# Shaping a nanobody against an EfeO-type cupredoxin-like domain

The starting design is a 119-residue nanobody (VHH) that sits on a patch made mostly of loops. Its target is an EfeO-type cupredoxin-like domain-containing protein from unclassified Chloroflexota. All structures and binding changes here are computed predictions, not measurements.

Target sequence: MTIDLVTRNMAFDKTTITVPAGALMTINFDNQDSVPHNFALYTDSSAATSIFVGQTIGKGSLTYKFTAPSTPGSYFFRCDVHPTSMTGTFVVS

Starting design: QVKLQESGGGLVQPGESLTLSCAVSVRISSIYLIGWYRQAPGKQREMVASISSSGDTYYLDSVKGRFTVSRDNTKNTVKLQMNSLKPEDTAIYYCNAVLLRGGKGYEYWGQGTQVTVSS

This is the structural model for those sequences.
Amino acid sequence: MTIDLVTRNMAFDKTTITVPAGALMTINFDNQDSVPHNFALYTDSSAATSIFVGQTIGKGSLTYKFTAPSTPGSYFFRCDVHPTSMTGTFVVS
Amino acid sequence: QVKLQESGGGLVQPGESLTLSCAVSVRISSIYLIGWYRQAPGKQREMVASISSSGDTYYLDSVKGRFTVSRDNTKNTVKLQMNSLKPEDTAIYYCNAVLLRGGKGYEYWGQGTQVTVSS
């Protein structure tokens, strides 16, 4: 499953991502800020247990690949550089 | 650990100006990114203006040309000059600082200062 994810003005262009359980994920990550950003997926908003931590990049693009959780539910994603200001929900259905 | 104290909010008429100030408890030169967010009732908090340690500035599109962010390393403050204020600029304005360590950000927030532009 392929998702385009853009960061601009210290924000993700979407705050909810919905995917099938166990989906093979491709995230085309496009950072339009000169400030570094990433995409990181955690089991919940505490961010204590990571599922996927993307490489942090400055202005530019890269592709993240990982397997989505097999258990349906709501998961937490964020930018690790902006852990309280850049967050979202990763819904597995 | 990092403390941020906003000041300079108030009630103004449309077209007037305000200057917000954020006093920082650590050397501002050690902070990776510092700036201003705002939140109006029922809306999401949004970045308004930020300035990096290298001096790069970032602005919300709707405030470009009206607002200016600057820092004073000597006084250890960050300022937001807000010109040509409009009722839609009414919000609580928060100072935000990002320290970057090992690729991870640590964010700190002030308590906020109210800006009200009458209609």

Numbering is sequential along each chain, with no antibody scheme applied.

In CDR1, Tyr32 rests on target Val35 and Pro36, and Leu33 on target Met10 and Val35. CDR2's Tyr58 also covers that last pair and hydrogen-bonds to target Ser34. In CDR3, Leu100 meets target Val81, Lys104 lies near the similarly charged target Arg78, and Gly105 shares a backbone hydrogen bond with target Asp80. The same loop's Glu107 lies against target His82 and Pro83 and hydrogen-bonds to target Thr84 and Ser85.

From the framework, Tyr37 and Trp109 touch target Ser85, with Trp109 also hydrogen-bonding to target Thr84. Binder Met47 contacts target Asn9 and Met10, and binder Asp61 forms a salt bridge with target Arg8.

## Round 1: L100F/K104R/G105S

Q: What happens when three CDR3 residues all grow larger?

A: L100F/K104R/G105S is predicted to bind far more weakly than the start, which remains the running best. The original residues face target Val81, Arg78 and Asp80, respectively. The variant has no reliable placement, so its contacts are unknown, and no single replacement can be blamed.

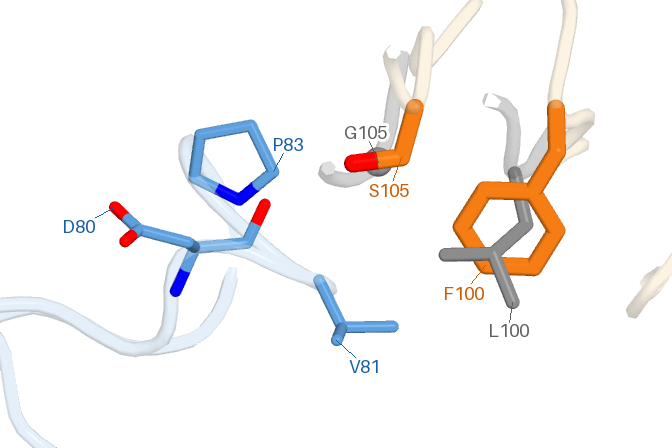
G105S and L100F, laid onto the earlier pose, with old side chains in gray, new ones in orange and target Asp80, Val81 and Pro83 in blue. The close-ups each come from a single predicted structure, whose polar contacts are dashed; the description keeps to bonds found in a majority of the models.

## Round 2: S52Y/L100F/G105S

Q: What if L100F and G105S come with a tyrosine in CDR2?

A: With S52Y/L100F/G105S the modelled interaction gets stronger, and all three replacements enter the running best. Binder Ser52 has no lasting contact, whereas tyrosine there lies against target Val35, Pro36 and His82 and hydrogen-bonds to the histidine. Binder Phe100 reaches target Asp80 as well as Val81, while binder Ser105 rests on that aspartate and hydrogen-bonds to its backbone.

The pose also shifts. Binder Tyr32 and Leu33 gain target Val81, with Tyr32 leaving target Val35. Binder Met47 trades target Asn9 for His82, and binder Tyr58 loses its bond to target Ser34. A ring with a polar tip plausibly suits this largely nonpolar patch beside a histidine, but the contrast with round 1 does not isolate it, since position 104 also differs.

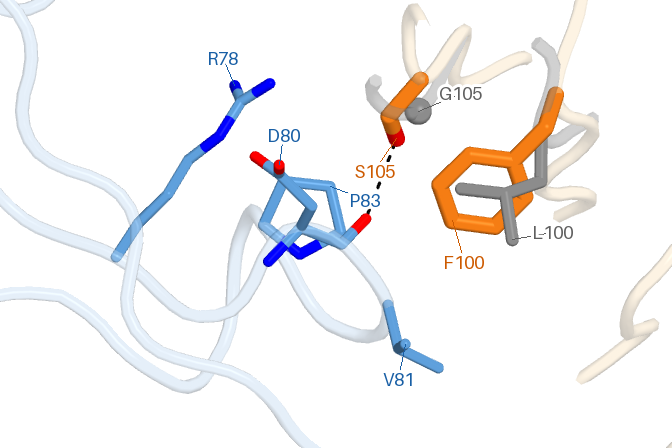
G105S and L100F beside target Arg78, Asp80, Val81 and Pro83, with the old binder laid onto the new pose.

## Round 3: D56I

Q: How does exchanging a CDR2 aspartate for isoleucine play out?

A: D56I is predicted to be beneficial and is carried forward in the running best. The aspartate only grazes target Ser34, and the isoleucine brushes target Ser34 and Val35. Such light contacts explain little, though removing a charge beside a nonpolar patch may lower the cost of shedding water.

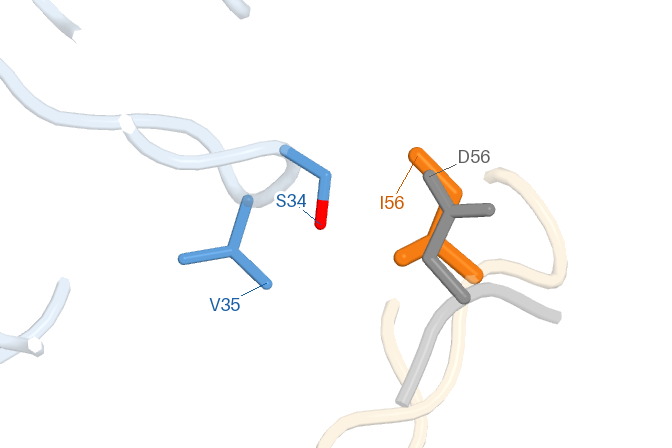
D56I beside target Ser34 and Val35.

## Round 4: S54D

Q: What does a negative charge do at nearby CDR2 position 54?

A: S54D is predicted to be strongly deleterious and is dropped. The serine has no steady partner on the target, and the variant cannot be placed with confidence, so contacts do not explain the loss. Aspartate might disturb the loop's shape or its electrostatics.

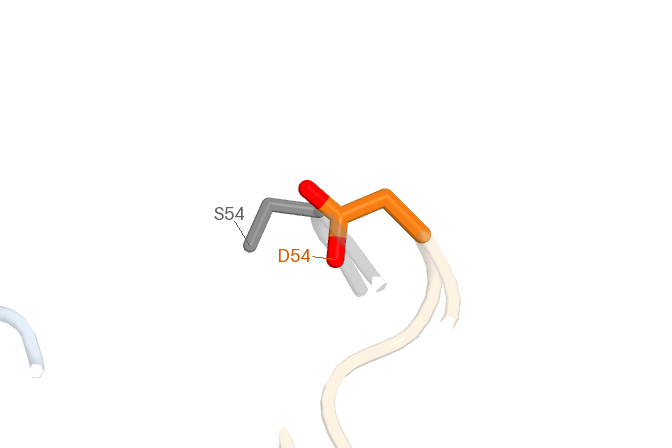
S54D laid onto the earlier pose, with no target residue close enough to draw.

## Round 5: S105G

Q: What follows from returning CDR3 position 105 to glycine?

A: The modelled interaction gets weaker with S105G, so serine stays. Serine both touches target Asp80 and bonds to its backbone, while glycine offers backbone hydrogen bonds to target Arg78 and Asp80. Binder Lys104 gains contact with target Tyr42 and a bond to the backbone of target Ala47, but binder Tyr37 loses its hydrogen bond to target Ser85. Serine may help by filling space and making the loop less flexible.

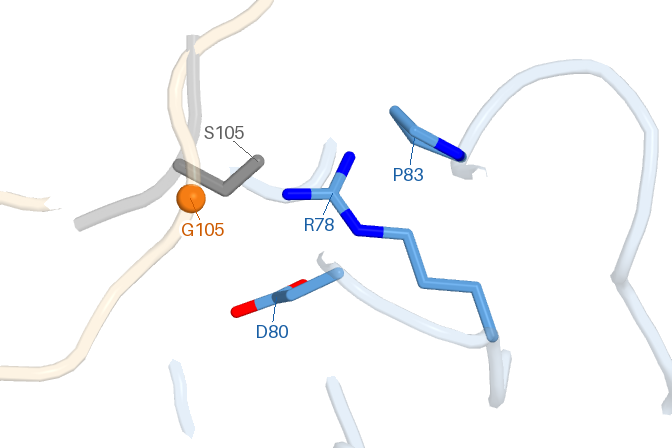
S105G with target Arg78, Asp80 and Pro83.

## Round 6: S29E/T57I/K104R

Q: How does the design respond to one replacement in each CDR?

A: S29E/T57I/K104R is predicted to be neutral, leaving the running best unchanged. Binder positions 29 and 57 make no persistent contact before or after. Lysine at 104 skims target Ala48, and arginine skims Ala47 too. Binder Tyr58 gains target Val35, without evident benefit.

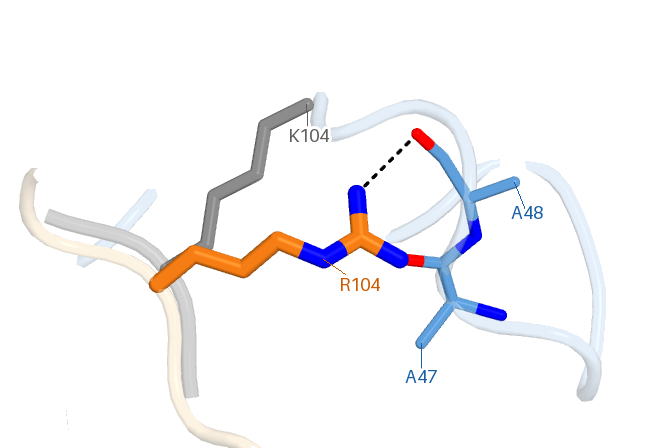
K104R near target Ala47 and Ala48.

## Round 7: S29E/S54D/K104R

Q: And if S54D accompanies S29E and K104R?

A: S29E/S54D/K104R is predicted to bind much more weakly than the running best. Of the original residues, only binder Lys104 even grazes the target, and no dependable pose emerges for the variant. S54D is the likely cause, given its effect alone and the tolerance of the other two in round 6.

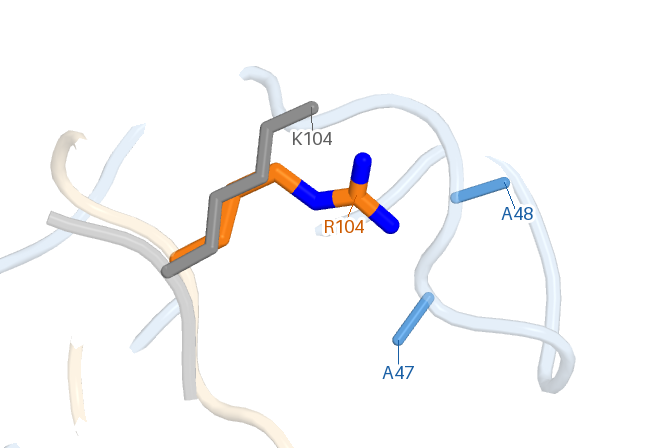
K104R alongside target Ala47 and Ala48.

## Round 8: Y52E/Y58R/E107R

Q: What comes of replacing two CDR2 tyrosines with charged residues and reversing a CDR3 charge?

A: Y52E/Y58R/E107R makes the modelled interaction far weaker. It removes the ring lying on target Val35, Pro36 and His82, the ring on target Met10, and the glutamate that touches target Pro83 and bonds to Thr84. The new contacts are unresolved. Charges probably suit the nonpolar surfaces poorly, but the three effects cannot be separated.

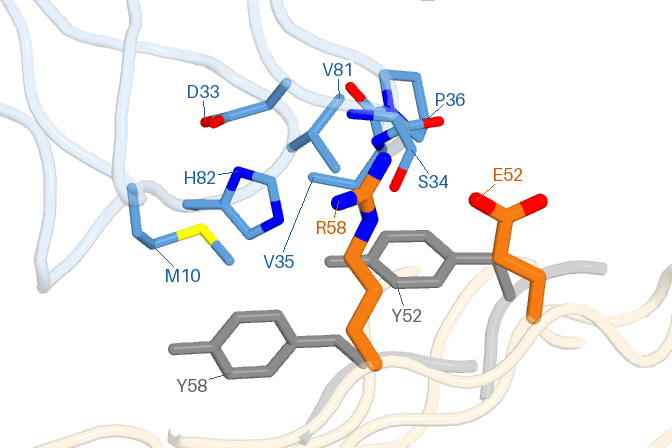
Y52E and Y58R laid onto the earlier pose, near target Met10, Val35, Pro36 and His82.

## Round 9: Y58W/V98L/F100W

Q: What is the effect of larger hydrophobic side chains in CDR2 and CDR3?

A: Predicted binding is about the same with Y58W/V98L/F100W, which is not adopted. Binder Trp58 keeps target Met10 and adds Val35, and binder Leu98 keeps target Pro83 and adds Val81. Binder Trp100 holds target Asp80 but gives up Val81, while framework Tyr37 gains target Thr84. The interface seems to have room for this bulk without profiting from it.

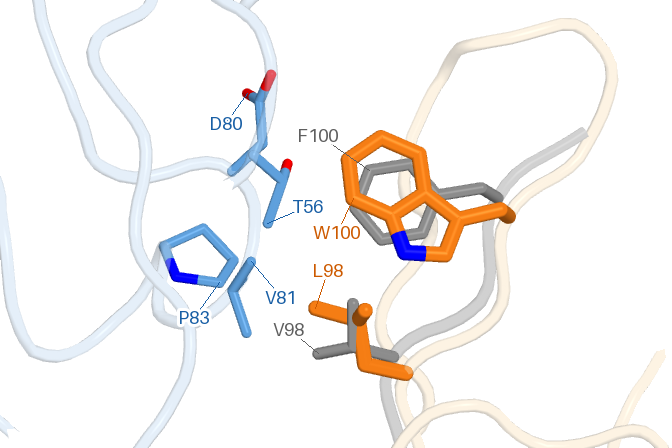
V98L and F100W with target Thr56, Asp80, Val81 and Pro83.

## Round 10: Y52L

Q: How does leucine compare with tyrosine at CDR2 position 52?

A: Y52L is predicted to be highly deleterious, so tyrosine stays. Tyrosine spans target Val35, Pro36 and His82 and hydrogen-bonds to the last, whereas the leucine variant finds no convincing pose. This single replacement suggests that hydrophobicity is not enough: the ring's shape and reach, its hydroxyl, or both appear to matter.

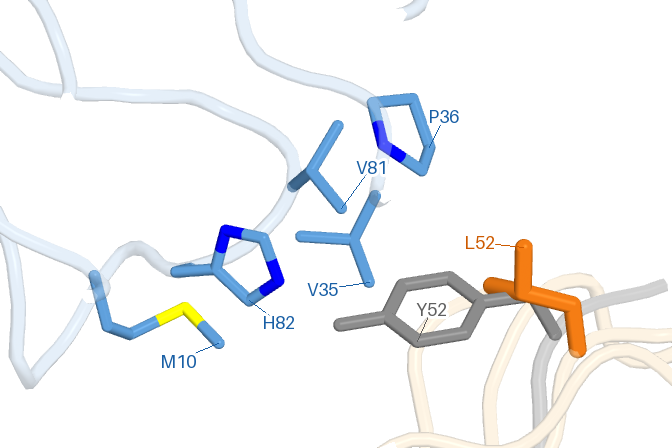
Y52L laid onto the earlier pose, among target Met10, Val35, Pro36, Val81 and His82.

## Round 11: Y52S/F100L/G102R

Q: What if positions 52 and 100 revert to their starting residues while CDR3 gains an arginine?

A: Much weaker binding is predicted for Y52S/F100L/G102R. The binder loses both the ring at target His82 and the ring on target Asp80 and Val81, and its placement becomes uncertain. Binder Gly102 has no regular contact to lose, making the reversions the likelier causes.

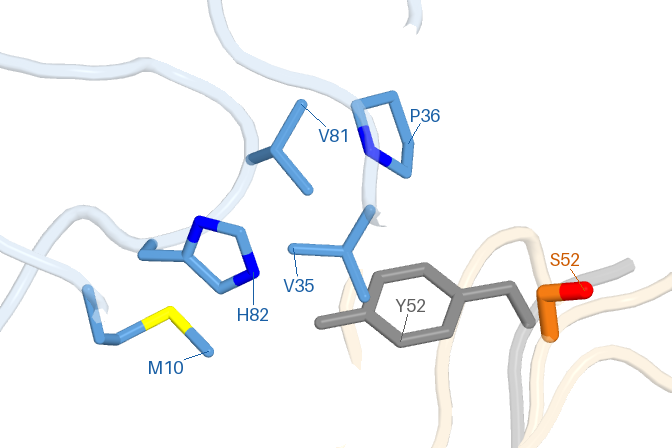
Y52S overlaid on the earlier pose, facing target Val35, Pro36 and His82.

## Round 12: Y32V/F100N/E107T

Q: How do shorter side chains fare in CDR1 and CDR3?

A: The modelled interaction weakens sharply with Y32V/F100N/E107T. In the running best, Tyr32 and Phe100 both touch target Val81, and Glu107 bonds to target Thr84. Shorter residues may fail to reach these partners, though there is no trustworthy pose to show it.

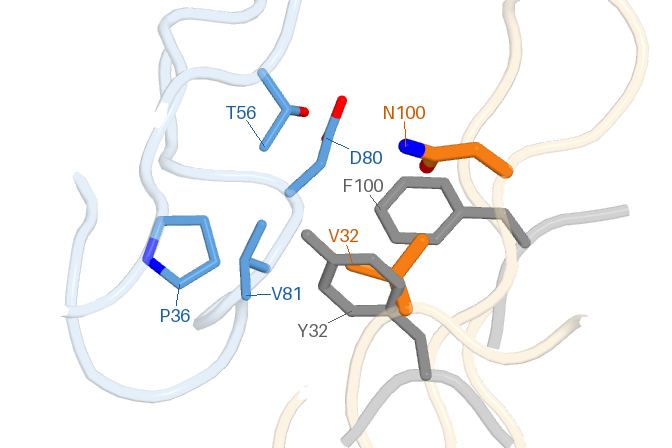
Y32V and F100N with target Pro36, Thr56, Asp80 and Val81.

## Round 13: Y32M/Y52T/F100L

Q: What happens when an aromatic residue in each CDR becomes nonaromatic?

A: Y32M/Y52T/F100L is expected to bind far more weakly. Together the original rings cover target Val35, Pro36 and Asp80 through His82, while the replacements cannot be reliably located. The result fits a preference for broad aromatic surfaces without showing each position's share.

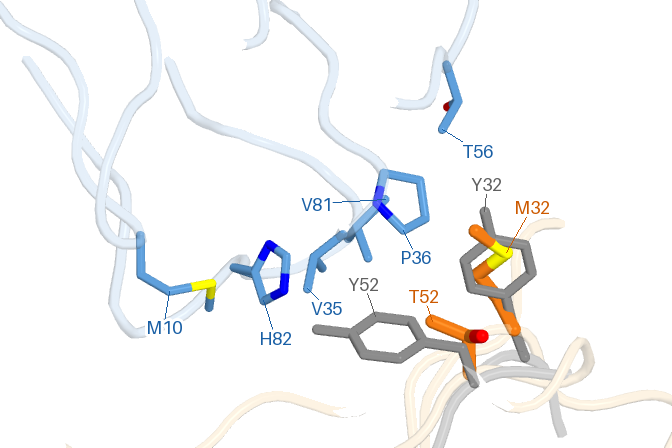
Y52T and Y32M near target Val35, Pro36, Val81 and His82.

## Round 14: G102R

Q: What does arginine at CDR3 position 102 do alone?

A: G102R is predicted to be neutral and is not retained. Neither glycine nor arginine engages the target consistently. This supports the inference that the loss in round 11 comes from one or both reversions.

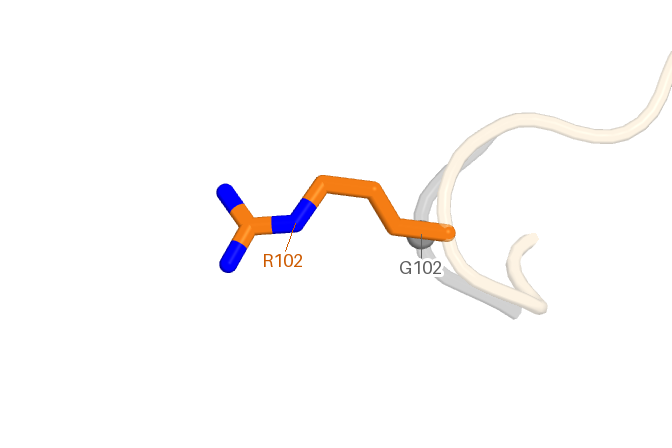
G102R, with no target residue near enough to draw.

## Round 15: Y52V/K104L/E107Q

Q: What results from valine at position 52 plus the removal of two CDR3 charges?

A: Y52V/K104L/E107Q is predicted to be severely deleterious. Binder Lys104 only brushes target Ala48, but binder Tyr52 and Glu107 hydrogen-bond to target His82 and Thr84, respectively. The variant has no well-defined pose. Losing the tyrosine could be sufficient, so this says little about whether position 107 needs its charge.

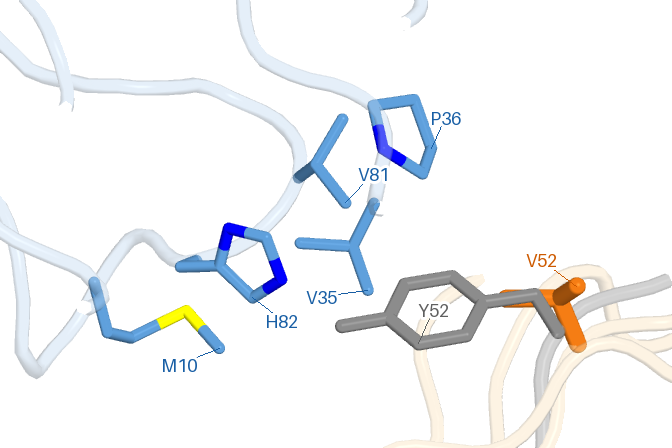
Y52V laid onto the earlier pose, beside target Val35, Pro36 and His82.

## Round 16: Y32R

Q: How does arginine serve in place of the CDR1 tyrosine?

A: Y32R is predicted to bind more weakly than the running best. Tyrosine sits against target Pro36 and Val81, whereas arginine merely grazes them and target Thr56. Binder Tyr37 also loses its bond to target Ser85. A flexible, charged chain probably covers proline and valine less well than a flat ring.

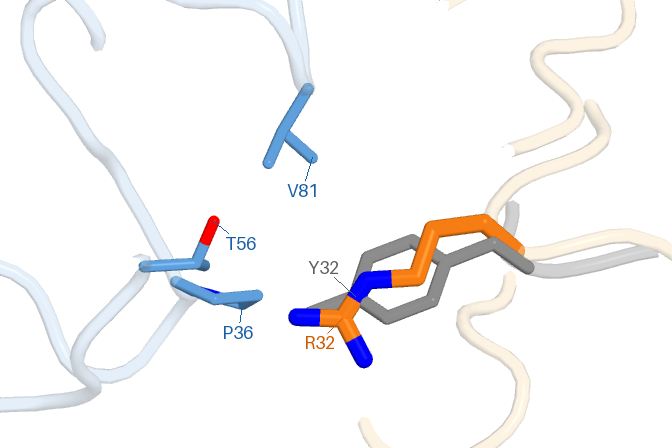
Y32R with target Pro36, Thr56 and Val81.

## Round 17: F100A

Q: What does alanine do at CDR3 position 100?

A: With F100A the modelled interaction gets much weaker. Phenylalanine lies across target Asp80 and Val81, and the variant bearing only a methyl group settles into no clear pose. Bulk here appears important, consistent with the tolerance of tryptophan in round 9.

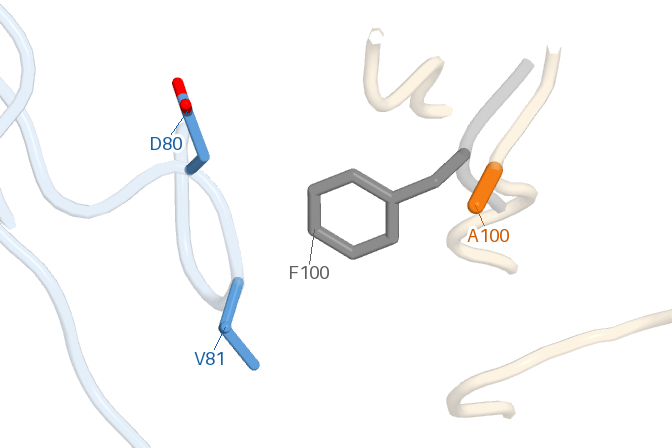
F100A laid onto the earlier pose, next to target Asp80 and Val81.

## Round 18: Y52F/Y58I/F100L

Q: How do three hydrophobic replacements fare when position 52 keeps a ring?

A: A large loss in binding is predicted for Y52F/Y58I/F100L. Binder Phe52 lacks the hydroxyl available to bond with target His82, and aliphatic chains replace the rings on target Met10 and on target Asp80 and Val81. No secure pose results. The hydroxyl may matter, but the accompanying replacements leave that unproven.

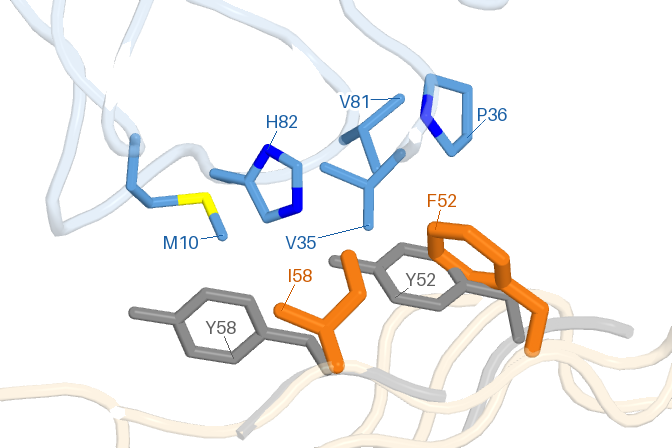
Y52F and Y58I overlaid on the earlier pose, with target Met10, Val35, Pro36 and His82.

## Round 19: Y32I/L33Y/Y52V

Q: What if tyrosine appears at CDR1 position 33 while positions 32 and 52 become branched and aliphatic?

A: Y32I/L33Y/Y52V is predicted to be strongly deleterious, and the running best stands. Binder Tyr32 and Leu33 both touch target Val81, next to the histidine held by binder Tyr52. The variant's contacts cannot be assigned, but the new tyrosine apparently does not compensate for the two removed.

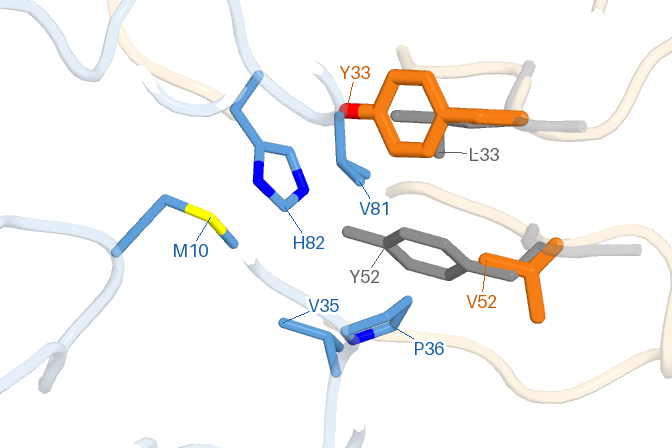
Y52V and L33Y laid onto the earlier pose, near target Val35, Pro36, Val81 and His82.

## The final design: S52Y/D56I/L100F/G105S

The best design overall combines the replacements from rounds 2 and 3. It is predicted to bind far more tightly than the start, with moderate confidence in its modelled interface.

Final sequence: QVKLQESGGGLVQPGESLTLSCAVSVRISSIYLIGWYRQAPGKQREMVASIYSSGITYYLDSVKGRFTVSRDNTKNTVKLQMNSLKPEDTAIYYCNAVLFRGGKSYEYWGQGTQVTVSS

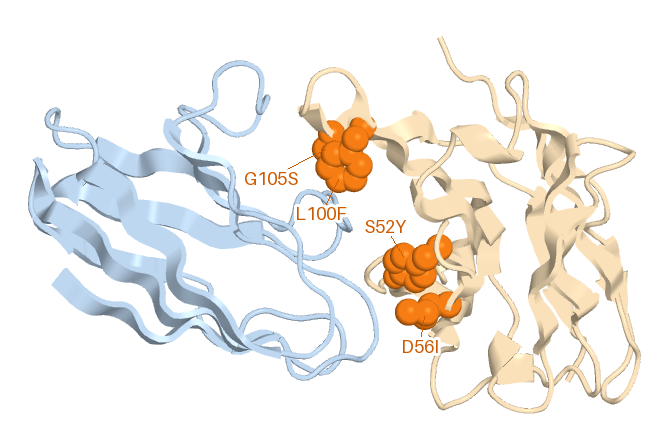
The whole final complex, with the target in pale blue, the binder in pale orange and side chains that differ from the start as orange spheres.

## What this target wants from a binder

The predictions favor aromatic cover for two target loop segments, Val35 to Pro36 and Asp80 to His82. Binder Tyr52 bridges them and hydrogen-bonds to the histidine, and every variant replacing it is predicted to bind far more weakly. Binder position 100 favors a large side chain such as phenylalanine, and position 32 favors tyrosine over arginine. Serine is preferred to glycine at binder position 105, beside target Asp80, and isoleucine to aspartate at binder position 56, on the rim.

Around this core, binder Met47 and Tyr58 cover target Met10, binder Leu33 meets target Val81, and binder Val98 and Glu107 rest on target Pro83. Binder Glu107 and Trp109 engage target Thr84, and binder Tyr37 bonds to target Ser85. None of these binder residues is replaced alone, so their individual requirements remain open.

The predictions argue against shrinking the central rings or exchanging them for charged residues, and against aspartate at binder position 54, even though the serine there has no steady contact. Extra bulk at binder positions 58, 98 and 100 together brings no predicted gain, nor do the replacements tried at peripheral positions 29, 57, 102 and 104.